Researcher: The target is a DUF7344 domain-containing protein from an unclassified member of Candidatus Nanohaloarchaea. Our binder is a nanobody, aimed at a mostly helical site mixing hydrophobic and acidic side chains.

The target sequence is MSLDDTLRLLADEKRRDMLYALEKSDSDSFTYSEVIDALREGGEEMEDYRERLRLEMSHVHLPKMEVNGVVDYDESSEVITYESNEEIRELLGFVEELD

The starting nanobody is EVQLVESGGGLVQPGGSLRLSCAASGRTSSIAVMAWFRQAPGQEREFVAGIILRTGRTLYADSVRGRFTNSRDNSKNTLYLQMNSLRAEDTAVYYCAAIELTYDDDNYDLSIRYYWGQGTLVTVSS

Modelled complex:
């Protein structure tokens, strides 16, 4: 994965939030529900919002992350596999400090 | 708003060494990566080496790994590329780049901007 590809992957706020959740966990494997819950910050309860996040994640974010070799995912089981990546971890830390 | 000035290019024989410098000035607080790229005549500009500024982690293209060393002097905002065991295929104009990440005002997505120096020519010829 090229440096330019990595930076473009990190440009989207929701993808950064997904990666942050995946990086902080002790697990390599996640359900879609677990990741969606992390994205909702503060437990938003609207089912419409949760379904919009799920659709965006499955149709936009997971495919882009998979093409770049960042995750594997299985739509039938709704499981995401992620292995920690030093380059992503370091760049996420930089982005967090921009605030 | 970042200005980059490269120096250190020249003519060298195969197997020789050169050290390139890139002096950065201006607003650097949002610069995530400083890097070297190169472009040979008739070819696309290609990545050579980079440093993630927050951690100092260095990144190398496979073609230069083990021969080139990227480093920096934080007190002078200067990036260095030590090039050893030079080969004819290393002949190119070498460009320093600074890669800026900033938040969009309206939606917290990142904008990515490249700043480029003028380039310095490296010629490896017997």
């Amino acid at each position: 994965m090229s440096l330019d590809d990595t930076l473009r992957l990190l440009a989207d706020e929701k993808r950064r939030d997904m990666l942050y959740a995946l990086e902080k966990s002790d697990s390599d494997s996640f359900t879609y529900s677990e990741v969606i819950d992390a994205l909702r910050e503060g437990g938003e309860e609207m089912e419409d919002y949760r379904e919009r996040l799920r659709l965006e994640m499955s149709h936009v974010h997971l495919p882009k992350m998979e093409v770049n070799g960042v995750v594997d995912y299985d739509e039938s089981s709704e499981v995401i596999t992620y292995e920690s990546n030093e380059e992503i971890r370091e760049l996420l830390g930089f982005v967090e400090e921009l605030d | 708003e970042v200005q980059l000035v490269e120096s250190g290019g020249g003519l060298v024989q195969p197997g020789g060494s050169l050290r390139l410098s890139c002096a950065a000035s201006g607003r650097t607080s949002s610069i995530a990566v400083m890097a070297w790229f190169r472009q040979a005549p008739g070819q696309e500009r290609e990545f050579v080496a980079g440093i993630i500024l927050r951690t100092g982690r260095t990144l190398y293209a496979d073609s230069v790994r083990g021969r080139f060393t990227n480093s920096r002097d934080n007190s002078k905002n200067t990036l260095y590329l030590q090039m050893n065991s030079l080969r004819a295929e290393d002949t190119a104009v070498y460009y320093c780049a600074a890669i800026e990440l900033t938040y969009d005002d309206d939606n917290y997505d990142l904008s990515i901007r490249y700043y480029w120096g003028q380039g310095t020519l490296v010629t490896v010829s017997s």

Modeller: Numbering runs sequentially along each chain, with no antibody scheme. All structures and binding effects here are computed, not measured, and may be mistaken.

Researcher: Does Leu101→Lys + Tyr103→Phe, in CDR3, strengthen binding?

Modeller: No, predicted binding gets weaker, with no reliable pose. Leu101 rests on the target's Leu7 and Phe94, where a charge is probably unwelcome. Phenylalanine also lacks the hydroxyl that lets Tyr103 hydrogen-bond to the target's Val95 backbone. Either could matter.

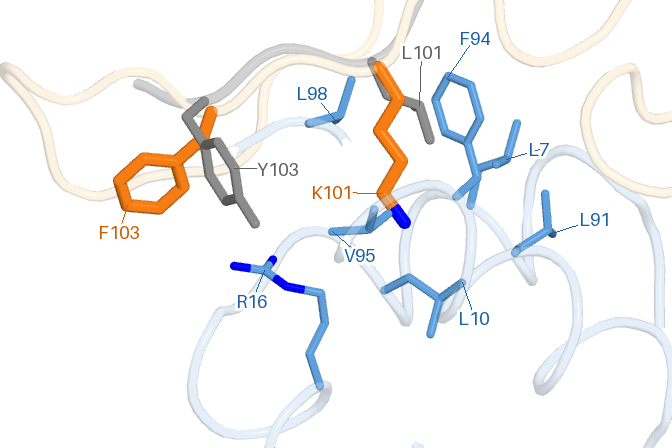
Leu101→Lys + Tyr103→Phe overlaid on the earlier pose near Leu7, Phe94 and Val95, with old side chains gray, new ones orange and target residues blue. Each close-up shows one of several predicted models, with close polar atoms joined by dashes; some don't hold up in repeat predictions, and the text doesn't count them.

Researcher: Is Val33→Ile + Thr55→Arg a poorer binder than the starting design?

Modeller: No, it is predicted to be better and becomes the incumbent. In CDR1, Ile33 keeps the target's Leu3 and also reaches Leu7. In CDR2, Thr55 touches only the target's Glu90, whereas Arg55 forms salt bridges with Glu90 and Glu97, hydrogen-bonds to Glu90's backbone and lies against Phe94. Both look helpful, but their shares are unknown.

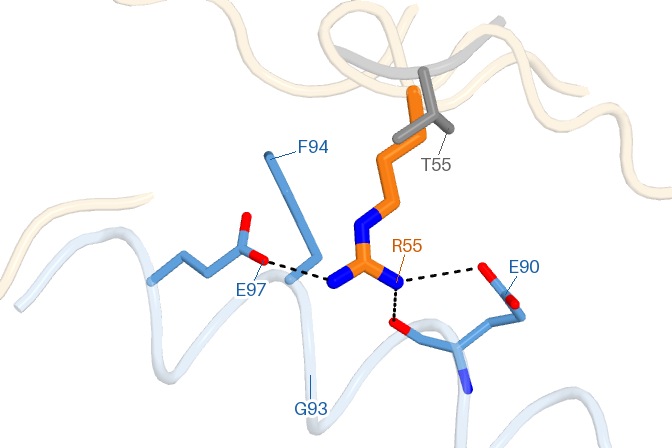
Thr55→Arg by the target's Glu90, Phe94 and Glu97, with the old binder overlaid on the new pose.

Researcher: Does Arg54→Lys, in CDR2, reduce affinity?

Modeller: Yes, predicted affinity seems to decrease, and no dependable pose emerges. Arg54 leans on the target's Phe94. Lysine keeps the charge, so arginine's flat guanidinium group may be what suits this spot.

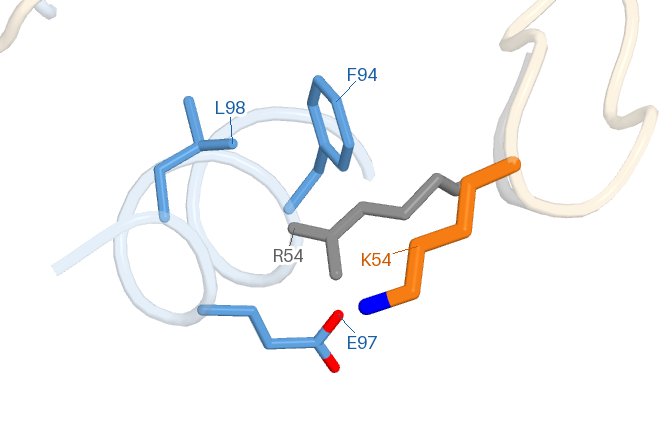
Arg54→Lys overlaid on the earlier pose beside the target's Phe94, Glu97 and Leu98.

Researcher: Does Tyr103→Ile strengthen binding?

Modeller: Yes, it strengthens predicted binding and is carried forward. Tyrosine touches the target's Val95, Leu98 and Asp99 and makes a backbone hydrogen bond; isoleucine keeps only Leu98. The contacts don't explain the gain, though they show that bond is dispensable.

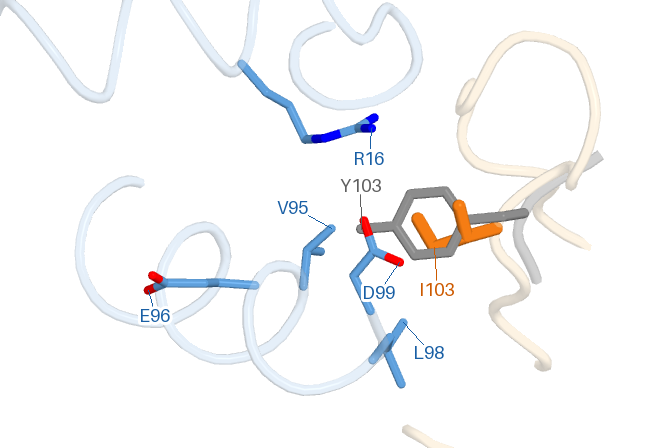
Tyr103→Ile near the target's Val95, Leu98 and Asp99.

Researcher: Is Leu59→Gly, in CDR2, a poorer binder than the incumbent?

Modeller: Yes, far poorer in the prediction. Leu59 sits against the target's Glu87 and Leu91, while glycine makes no lasting contact. Losing that nonpolar cover, and perhaps loosening the nanobody's backbone, would account for it.

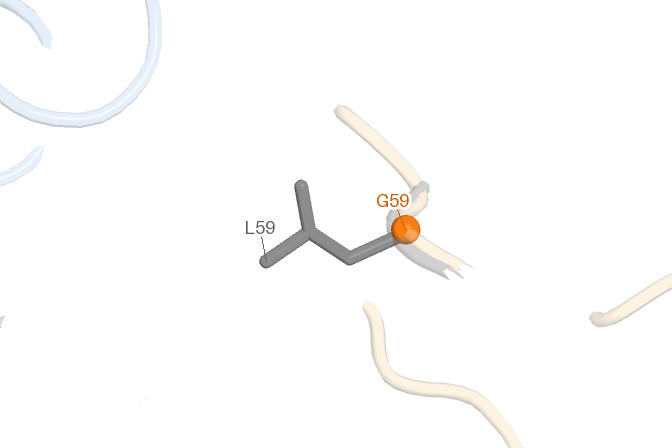
Leu59→Gly, with the old binder overlaid on the new pose and no target residue close enough to draw.

Researcher: Does Ile99→Val + Tyr108→His + Asp109→Leu reduce affinity?

Modeller: Yes, computed affinity falls sharply, and the pose is uncertain. In the incumbent's CDR3, Ile99 touches the target's Leu7, Tyr108 contacts Glu13 and Arg16, and Asp109 hydrogen-bonds to Glu13's backbone. Valine shortens the reach, and leucine's side chain cannot hydrogen-bond, but no single culprit can be identified.

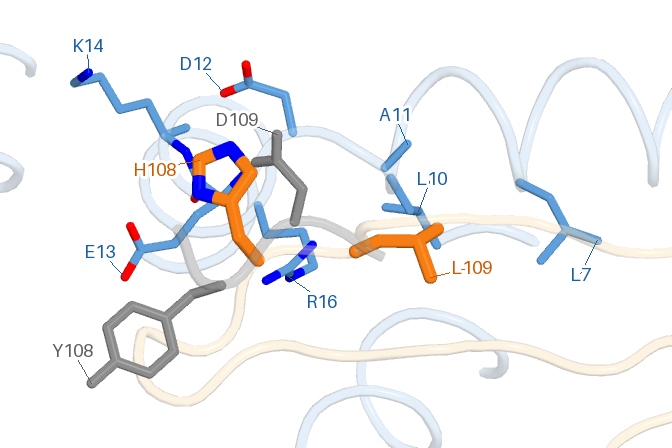
Tyr108→His + Asp109→Leu overlaid on the earlier pose near the target's Asp12, Glu13 and Arg16.

Researcher: Does Leu59→Phe + Asp109→Glu + Leu110→Met strengthen binding?

Modeller: No, modelled binding gets much weaker. Phe59 trades the target's Leu91 for Leu3. Glu109 loses the hydrogen bond to Glu13 and only grazes that region. Met110 adds contact with the target's Leu10 but lacks Leu110's backbone hydrogen bond to Ala11. Those lost bonds may outweigh the extra packing.

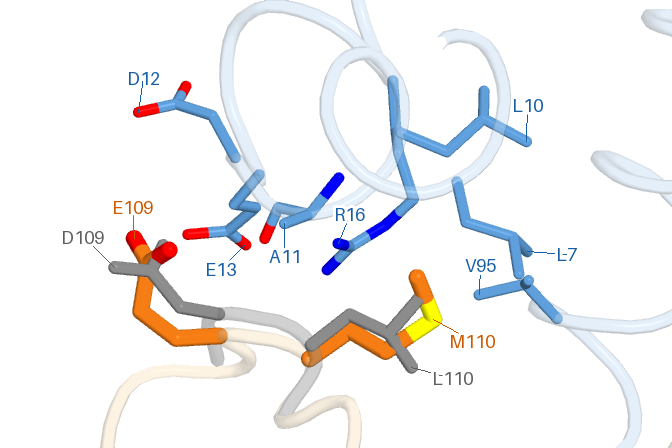
Asp109→Glu + Leu110→Met beside the target's Leu10, Ala11, Glu13 and Val95.

Researcher: Is Tyr108→Gly a poorer binder than the incumbent?

Modeller: No, it is expected to bind better, and it takes over. The ring's contact with the target's Glu13 goes, while the backbone hydrogen bond to Arg16 stays. Glycine may let CDR3 settle with less strain.

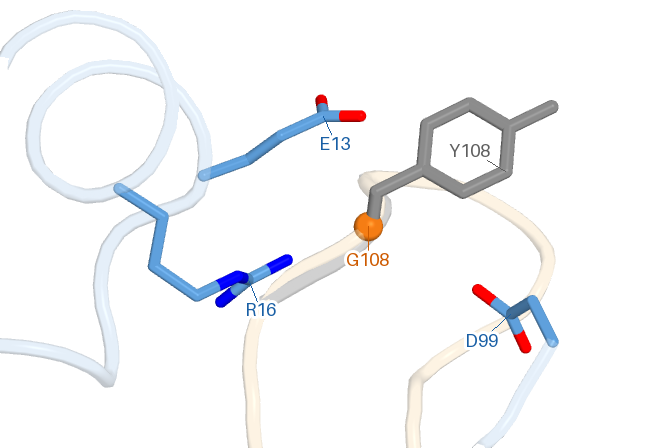
Tyr108→Gly near the target's Glu13 and Arg16.

Researcher: Does Ile33→Leu + Ile103→Thr reduce affinity?

Modeller: Yes, it seems to in the prediction. Leu33 keeps the target's Leu3 but misses Leu7. The smaller, polar Thr103 gives up Leu98 and just brushes Asp99. Each sheds a hydrophobic contact, so both could contribute.

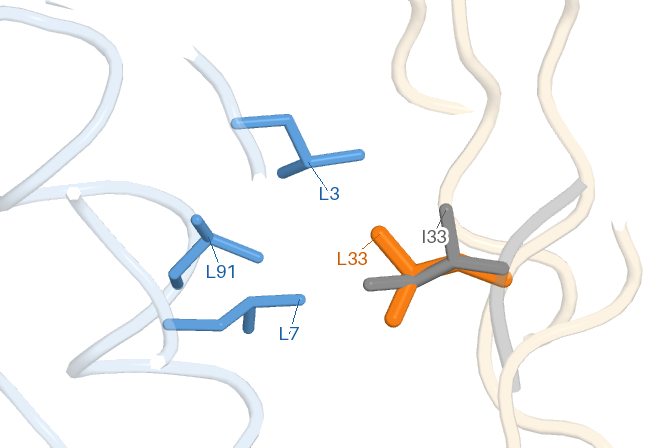
Ile33→Leu near the target's Leu3, Leu7 and Leu91.

Researcher: Does Ala32→Trp + Gly108→His + Leu110→Val strengthen binding?

Modeller: No, predicted binding is far weaker, without a trustworthy pose. Tryptophan may crowd the target's Phe94, which CDR1's Ala32 already touches. Histidine removes glycine's freedom, and valine may fall short of Leu110's partners, the target's Ala11 and Val95. These effects can't be separated.

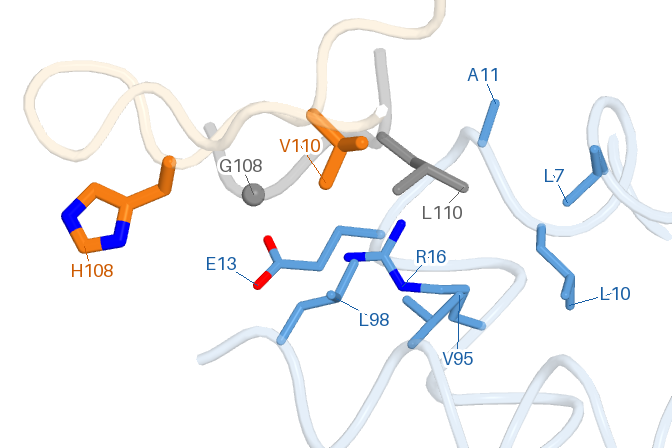
Gly108→His + Leu110→Val overlaid on the earlier pose near the target's Ala11, Arg16 and Val95.

Researcher: Is Arg57→Ala + Asp105→Pro + Asp109→Asn a poorer binder than the incumbent?

Modeller: No, it is predicted to be about equivalent, so the incumbent stays. Ala57 loses CDR2's salt bridges to the target's Glu86 and Glu90. Asn109 keeps the Glu13 hydrogen bond while removing a negative charge near the target's Asp12. Position 105 makes no stable contact either way. A loss and a gain may be cancelling.

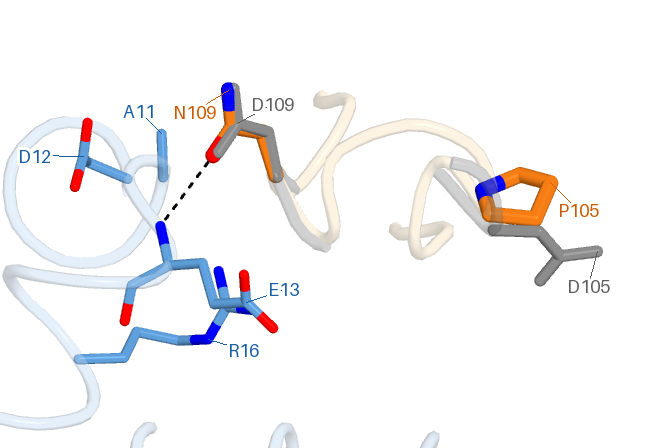
Asp105→Pro + Asp109→Asn, with the target's Asp12, Glu13 and Arg16.

Researcher: Does Ala32→Phe reduce affinity?

Modeller: Yes, modelled affinity drops steeply. The ring keeps the target's Phe94 and adds Leu98, but CDR2 suffers: Ile52 leaves the target's Glu90, Arg55 loses its hydrogen bond there, and Leu59 leaves Glu86. Bulk at 32 probably shifts the nanobody, which would also fit the tryptophan candidate.

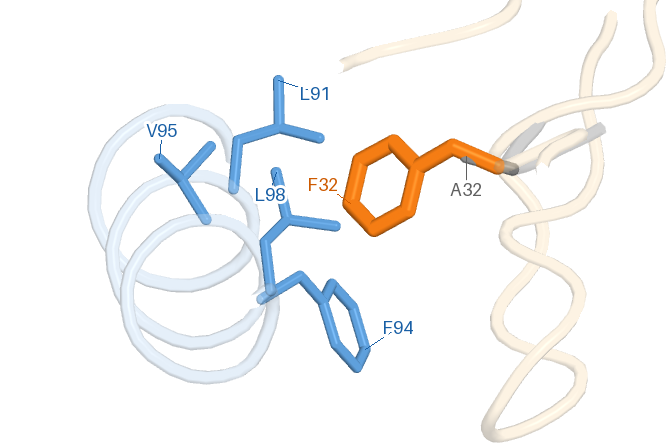
Ala32→Phe beside the target's Phe94 and Leu98.

Researcher: Does Leu101→Phe + Asn107→Lys + Ile112→Val strengthen binding?

Modeller: No, computed binding weakens. Phe101 adds the target's Leu91 and Val95 to Leu7 and Phe94, while 107 still skims Glu13 and 112 still meets Leu7. Other contacts reshuffle: some appear, but Ile33 loses Leu3, Ile52 loses Phe94 and Arg55 loses its backbone hydrogen bond. The larger ring may be displacing its neighbours.

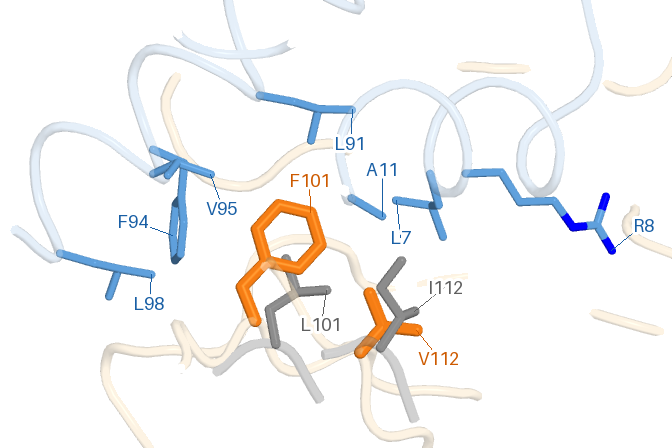
Leu101→Phe + Ile112→Val near the target's Leu7, Leu91, Phe94 and Val95.

Researcher: Is Ala32→Ser + Thr58→Leu + Asp109→Asn a poorer binder than the incumbent?

Modeller: No, it is a better binder by prediction, and all three mutations are kept. Ser32 stays small against the target's Phe94, and CDR2's Leu58 loses threonine's faint contact with Glu86. Asn109 again holds Glu13's backbone without repelling Asp12. The nanobody's Phe47 and Leu59 gain the target's Met1, and framework Arg65 pairs with Glu87, though some CDR2 contacts with Glu86 and Glu90 go. Charge relief is plausible, but no mutation is isolated.

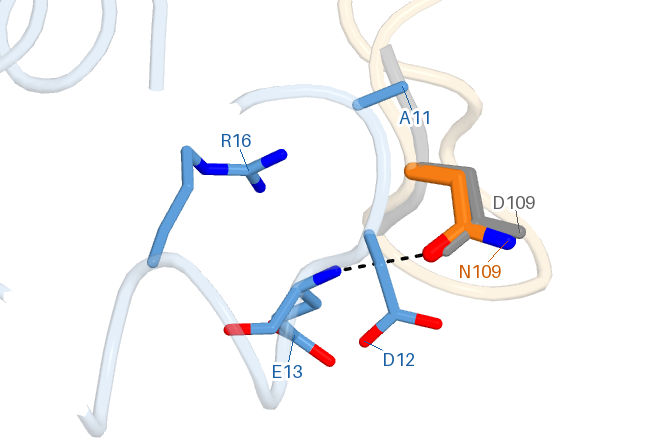
Asp109→Asn beside the target's Asp12 and Glu13.

Researcher: Does Ile52→Thr + Asn109→Gly reduce affinity?

Modeller: Yes, predicted affinity decreases greatly. Thr52 keeps the target's Phe94 but loses Leu91, and Gly109 loses the Glu13 hydrogen bond. Arg57's salt bridge to the target's Glu86 also goes. Both CDR2 and CDR3 probably lose some grip.

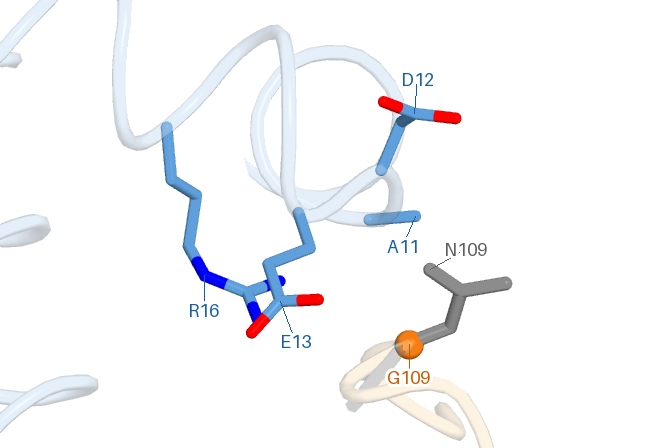
Asn109→Gly near the target's Ala11, Glu13 and Arg16.

Researcher: Does Tyr114→Arg, in CDR3, strengthen binding?

Modeller: No, binding is predicted to get far weaker. Tyrosine only grazes the target's Asp4 and Leu7. Arginine gains a salt bridge to Asp4 but sits near the target's positive Arg8, and Phe47 and Leu59 lose Met1. Repulsion and a shifted fit may cost more than the bridge earns.

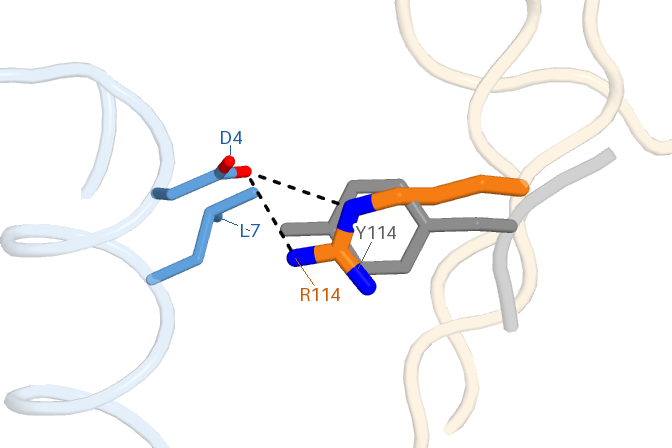
Tyr114→Arg beside the target's Asp4 and Leu7.

Researcher: Which design is best overall?

Modeller: The one carrying Ala32→Ser + Val33→Ile + Thr55→Arg + Thr58→Leu + Tyr103→Ile + Tyr108→Gly + Asp109→Asn. It is predicted to bind far better than the start, with a confidently modelled interface.

Its sequence is EVQLVESGGGLVQPGGSLRLSCAASGRTSSISIMAWFRQAPGQEREFVAGIILRRGRLLYADSVRGRFTNSRDNSKNTLYLQMNSLRAEDTAVYYCAAIELTIDDDNGNLSIRYYWGQGTLVTVSS

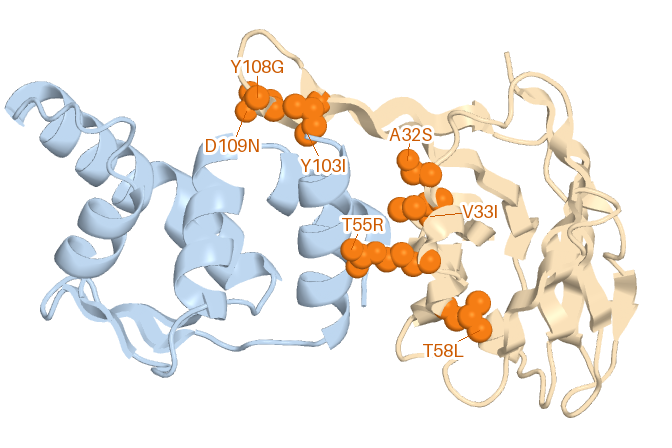
The final complex, with the target pale blue, the binder pale orange and side chains that differ from the start as orange spheres.

Researcher: What does this target want from a binder?

Modeller: The predictions favor aliphatic side chains on its hydrophobic face: the nanobody's Ile33, Ile99, Leu101 and Ile112 on Leu7, Ile52 and Leu59 on Leu91, Ile103 on Leu98, and Leu110 on Ala11 and Val95. They favor Arg54 over lysine, and Arg55 and Arg57 facing the target's glutamates, although Arg57 may be replaceable. Along the target's Ala11 to Arg16, they favor hydrogen bonds from a flexible Gly108, a neutral Asn109 and the backbone of Leu110.

They argue for keeping 32 small, and against stripping the side chain from 59 or putting arginine at 114. Less certainly, since these come from combined mutations, they discourage charge or bulk at 101 and losing the hydrogen bond at 109. An added contact appears to help only if the rest of the interface stays seated.